# Designing an antibody Fv against a cytochrome P460 domain protein

The target is a cytochrome P460 domain-containing protein from Nitrospinota, and the sequence shown may be just one domain of it. The site runs from a helix carrying Ser149 and Ser153, through a loop from Pro157 to Arg166, to Asn168 and Glu169. The segments around Lys51 and Leu127 also contribute.

Target sequence: MNKINATTLALIFAFFSTFGATAFAQGPKDGELKFPANYEEFPRFLNGIQKPKHVRDLFINPTGNTGRAGKLLPDGTILVMEIYNAKLDADGNAIKRPDGKNTKDNLAKIYVMQKGKDWGKNAPAGLKTGDWIFSAFSPDGQPIKVDYSACRSCHLPLDDKDFVHRYNEFFNKRDNRN

Starting Fv: VH: DVQLQESGPSLVKPSQTLSLTCSVTGDSIGDEIWSWIRKFPGNRLEYMGYVDDEDEASYNPSLKSRISITRDTSKNQYYLDLNSVTTEDTATYYCANFMGDYWGQGTLVTVSA VL: DIVLTQSPATLSVTPGNSVSLSCRASQSVDAITHWYQQKSHESPRLLIKYASTLESGIPSRFSGSGSGTDFTLSINSVETEDFGMYFCQQIYGKYVTFGGGTKLEIK

All structures and binding effects here, however plausible, are computed predictions rather than measurements. Numbering is sequential along each chain. Binder residues are labelled VH or VL, and all others belong to the target. Each variant is compared with its parent, the best design up to that point.

## CDR-H2 and the aromatic side chains

Q: Is the VH Glu54→Tyr variant predicted to improve on the parent?

A: No, it is a large step backward. In CDR-H2, VH Glu54 forms a salt bridge with Lys161, lies against Arg166 and Asn168, and hydrogen-bonds to the backbone of Asn168 and Glu169. With tyrosine, no reliable complex emerges. A bulky, neutral ring probably cannot replace a carboxylate in this polar network.

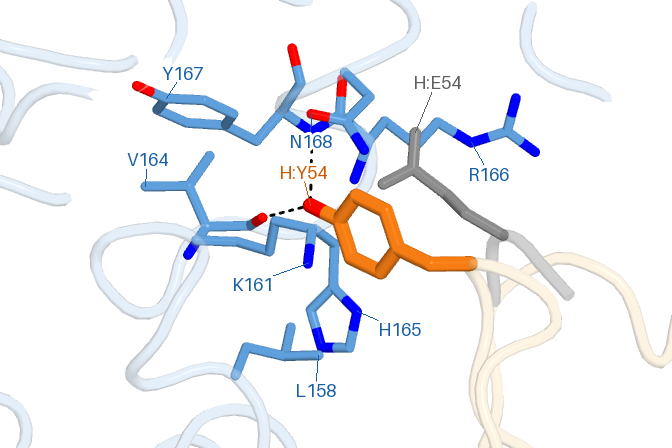
VH Glu54→Tyr near Lys161, Arg166 and Asn168, with the old side chain in gray, the new one in orange and target residues in blue. Each close-up shows one of several predicted models, with close polar atoms joined by dashes; a bond that most other predictions lack is treated as absent in the text.

Q: How would VH Phe98→Tyr change the interaction with the target?

A: It is predicted to change little. Either ring at this CDR-H3 position rests on Pro157, and the added hydroxyl finds no partner. Elsewhere, hydrogen bonds from VL Tyr50 to Ser153 and from VL Lys94 to the Pro157 backbone disappear without evident cost.

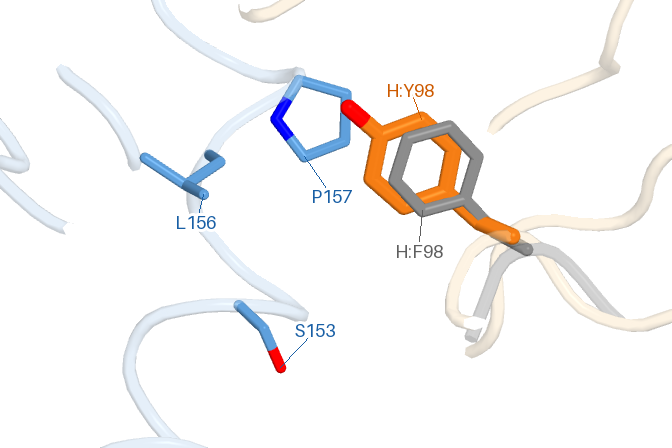
VH Phe98→Tyr beside Ser153, Leu156 and Pro157.

Q: Does VL Tyr50→Phe help or harm predicted binding?

A: Neither, really. VL Tyr50, in CDR-L2, lies against Leu127 and Ser149 and hydrogen-bonds to Ser153 and the backbone of Ser149 and Ala150. Phenylalanine gives up those bonds but covers Leu127, Ser149 and Ser153, while VH Asp52 picks up Leu158 and VL Asp30 picks up Ala125. The hydroxyl appears dispensable.

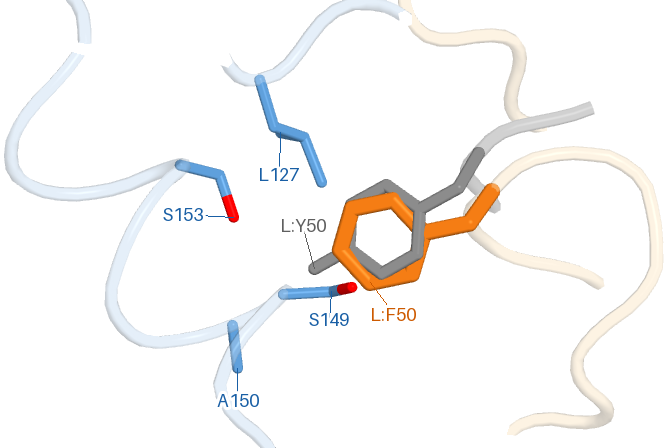
VL Tyr50→Phe with Leu127, Ser149, Ala150 and Ser153.

Q: Is the VH Asp53→Tyr variant expected to bind worse than the parent?

A: Yes, far worse. VH Asp53, in CDR-H2, pairs with Lys161 and hydrogen-bonds to His165 and the Arg166 backbone. The tyrosine variant cannot be placed on the target with confidence. Losing the charge and adding bulk could each be responsible.

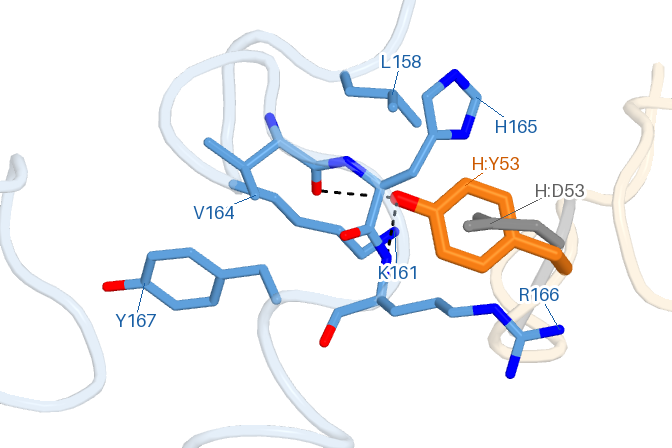
VH Asp53→Tyr near Lys161, His165 and Arg166.

## Along the target's loops and helix

Q: Does VL Asp30→Tyr sacrifice binding strength?

A: Yes, the predicted loss is large. VL Asp30, in CDR-L1, hydrogen-bonds to the backbone of Gly126, and tyrosine leaves the binding arrangement uncertain. So modest a contact hardly explains the size of the effect, although a large ring may be awkward this close to the target's backbone.

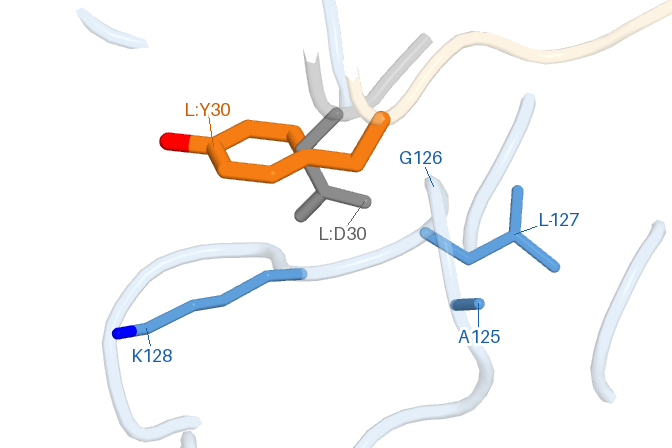
VL Asp30→Tyr beside the loop from Ala125 to Lys128.

Q: Would VH Ile33→Phe strengthen the binder's grip?

A: No, it weakens the modelled grip. VH Ile33, in CDR-H1, sits against Pro157, and phenylalanine extends that contact to Leu158 and His165. The contacts do not explain the setback, but they show that touching more residues is no guarantee of a better design.

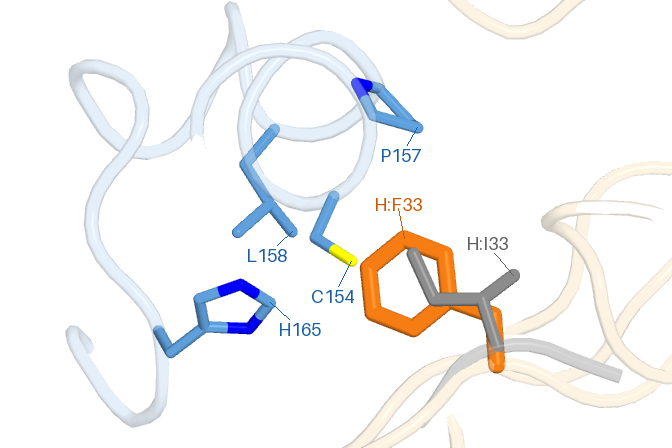
VH Ile33→Phe with Cys154, Pro157, Leu158 and His165.

Q: Is the VH Glu56→Asp variant a predicted improvement on the parent?

A: Yes, and it becomes the new parent. At this CDR-H2 position, glutamate pairs with Lys161 and hydrogen-bonds to Asn168. Aspartate lets go of Asn168 but keeps the salt bridge and also nestles against the lysine. VH Asp52 gains Leu158, a close approach between the like charges of VH Glu54 and Glu169 eases, and VL Lys94 loses its bond to the Pro157 backbone. The shorter acid may seat the loop more snugly.

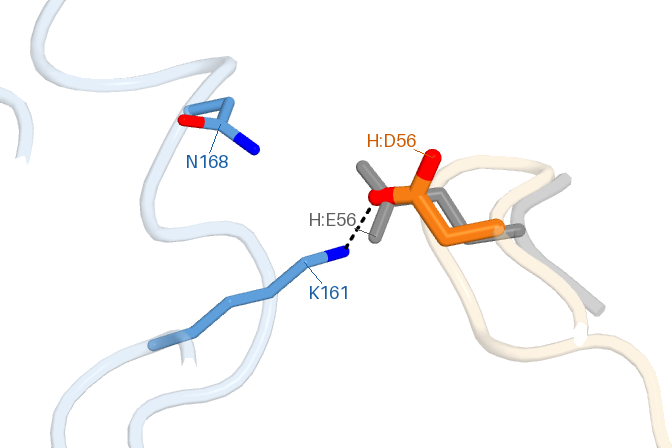
VH Glu56→Asp beside Lys161 and Asn168.

Q: What would VL Tyr50→Leu do to the interaction?

A: It is predicted to weaken it. Leucine retains only the contact with Leu127, losing both the packing and the hydrogen bonds along the Ser149 helix. Since phenylalanine is tolerated without those bonds, the reach and flat face of an aromatic ring are probably what matter.

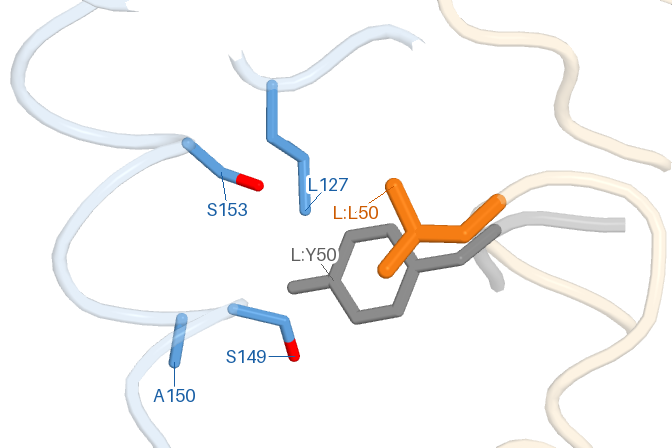
VL Tyr50→Leu with Leu127, Ser149, Ala150 and Ser153.

Q: Is VL Gly93→Leu a help or a hindrance to binding?

A: It is a predicted help, and the substitution is carried forward. Glycine at this CDR-L3 position only grazes Leu156 and Pro157, whereas leucine presses against Asp159 and Phe163. VH Ile33 also reaches His165, and VH Glu54 gains a hydrogen bond to the Tyr167 backbone. Leucine likely fills vacant space beside the hydrophobic Phe163 ring.

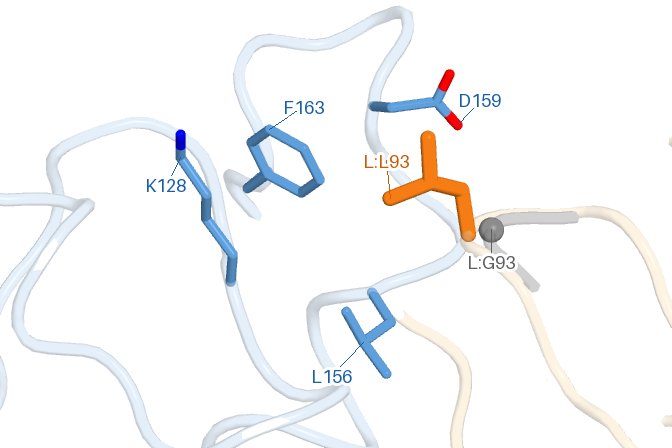
VL Gly93→Leu near Leu156, Asp159 and Phe163.

Q: With VH Asp56 and VL Leu93 in place, is the VH Ile33→Phe variant worse at binding than the parent?

A: Yes, it is again predicted to be worse. Isoleucine now touches Pro157, Leu158 and His165 itself, so the ring adds no partners. VL Asp30 and VL Ile32 gain some packing, but VH Asp52 loses Leu158, and VH Asp53 loses its packing against His165 and its bond to the Arg166 backbone. The larger side chain may crowd neighbouring CDR-H2.

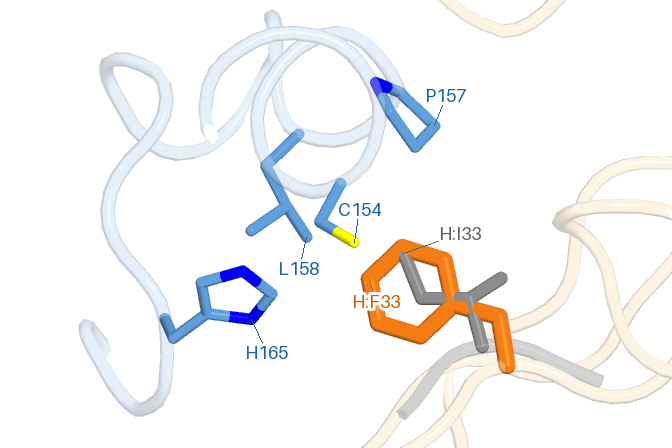
VH Ile33→Phe in the updated parent, near Pro157, Leu158 and His165.

## Charged contacts and the Pro157 patch

Q: Does VH Asp31→Glu cost any binding strength?

A: No, predicted strength is preserved, though with no clear gain the parent stays. Both acids at this CDR-H1 position form a salt bridge with Arg166. Glutamate also reaches Ile49 and Lys51, while VH Glu54 loses its bond to the Tyr167 backbone. The flexible arginine seems to accept either length.

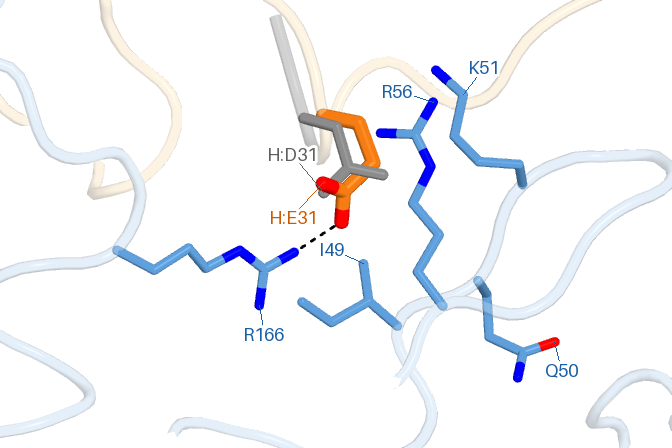
VH Asp31→Glu with Ile49, Lys51 and Arg166.

Q: Would VH Asp52→Trp tighten the hold on the target?

A: No, the predicted hold is far weaker. VH Asp52, in CDR-H2, touches Leu158 and pairs with Lys161. Tryptophan spreads over Pro157, Leu158 and His165 but forfeits the salt bridge. VH Ile33 trades Leu158 and His165 for Cys154, and VH Asp27 loses its salt bridge to Lys51. The indole seems to displace useful contacts as well as removing a charge.

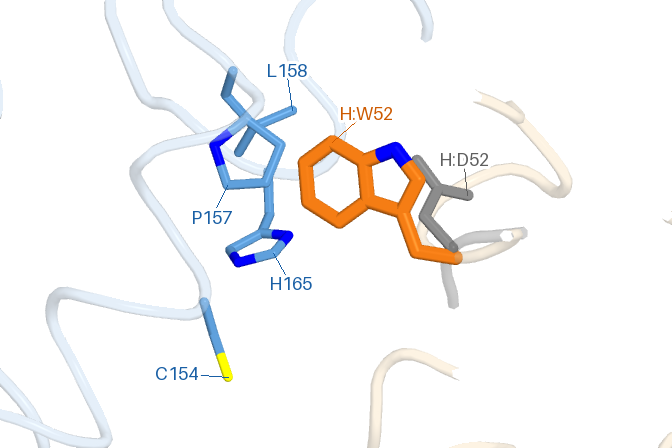
VH Asp52→Trp near Pro157, Leu158 and His165, with the old binder laid onto the new pose.

Q: Is the VH Asp56→Phe variant expected to outperform the parent?

A: No, it is a step backward. Aspartate lies against Lys161 and pairs with its charge, while phenylalanine merely brushes Lys161 and Asn168. VH Asp53 gains a salt bridge to the lysine, but VH Ile33 loses His165 and VH Glu54 loses packing against Tyr167. Taken with the glutamate comparison, this suggests that a short acid suits the position best.

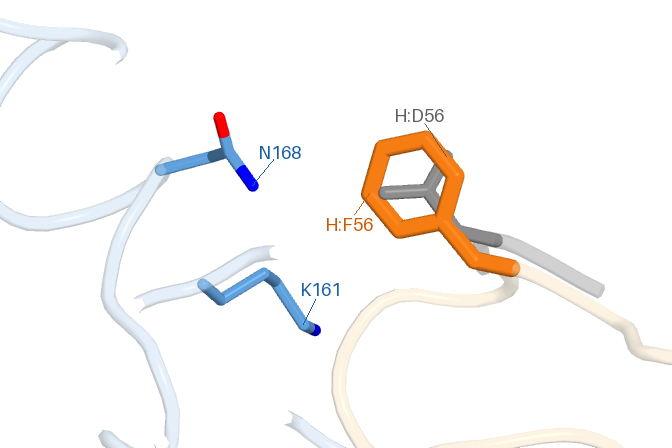
VH Asp56→Phe beside Lys161 and Asn168.

Q: How would VH Phe98→Trp affect the interaction?

A: It is predicted to strengthen it, and this variant becomes the parent. Tryptophan keeps the contact with Pro157 and adds a hydrogen bond to the Ser153 backbone, although VH Glu54 loses packing against Tyr167. The indole NH probably reaches a carbonyl that phenylalanine cannot bond to and that tyrosine's hydroxyl misses.

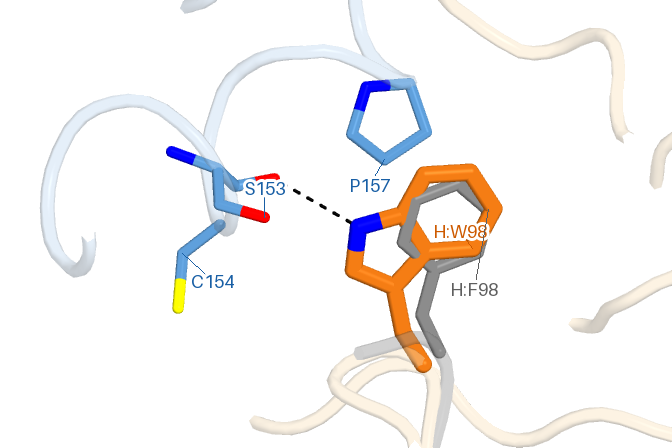
VH Phe98→Trp with Ser153, Cys154 and Pro157.

Q: Does VL Lys94→Tyr help or harm modelled binding?

A: It harms it. VL Lys94, in CDR-L3, lies against Pro157 and forms salt bridges with Asp159 and Asp160. Tyrosine only skims Pro157 and Asp159, and neighbouring VL Leu93 loses its contact with Asp159. This acidic stretch appears to need a positive partner.

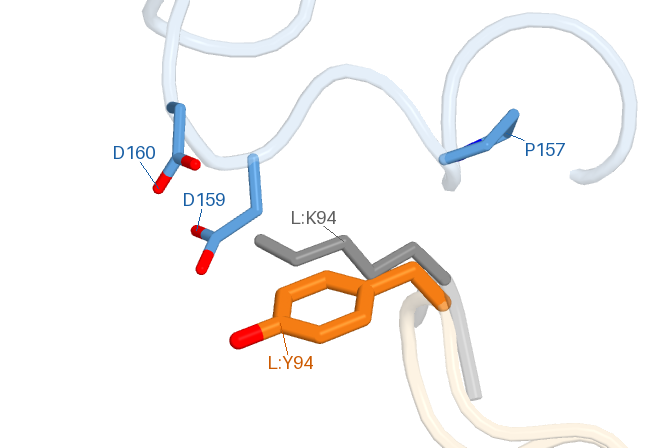
VL Lys94→Tyr near Pro157, Asp159 and Asp160.

## The resulting design

The best design overall carries VH Glu56→Asp, VL Gly93→Leu and VH Phe98→Trp. It is predicted to bind far better than the starting Fv, and its interface is modelled with confidence.

Final Fv: VH: DVQLQESGPSLVKPSQTLSLTCSVTGDSIGDEIWSWIRKFPGNRLEYMGYVDDEDDASYNPSLKSRISITRDTSKNQYYLDLNSVTTEDTATYYCANWMGDYWGQGTLVTVSA VL: DIVLTQSPATLSVTPGNSVSLSCRASQSVDAITHWYQQKSHESPRLLIKYASTLESGIPSRFSGSGSGTDFTLSINSVETEDFGMYFCQQIYLKYVTFGGGTKLEIK

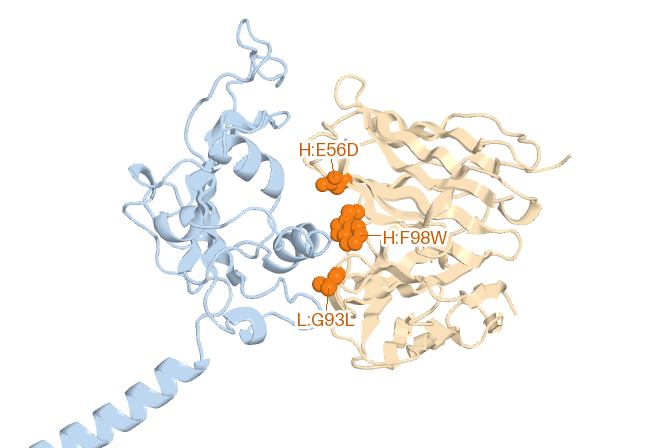
The whole final complex, with the target in pale blue, the binder in pale orange and the side chains that differ from the start as orange spheres.

## What this target wants from a binder

The predictions favor matching the charges on the target's central loop. VH Asp52, Asp53, Glu54 and Asp56 gather around Lys161 and the stretch from His165 to Asn168, with the shorter acid preferred at VH 56. Either acid at VH 31 serves Arg166, and VL Lys94 complements Asp159 and Asp160.

Around these charges, they favor carefully sized packing groups: a compact isoleucine at VH 33, leucine at VL 93 against Phe163, and tyrosine or phenylalanine at VL 50 across Leu127 and Ser149. Tryptophan at VH 98 both covers Pro157 and bonds to the Ser153 backbone. VH Met99 also lies along that helix, but its importance is untested.

They disfavor replacing the CDR-H2 acids, VL Asp30 or VL Lys94 with aromatic residues, enlarging VH Ile33 to phenylalanine, and trading the ring at VL 50 for leucine. In these models, added bulk pays off where it gains a contact while keeping the existing charge pairs.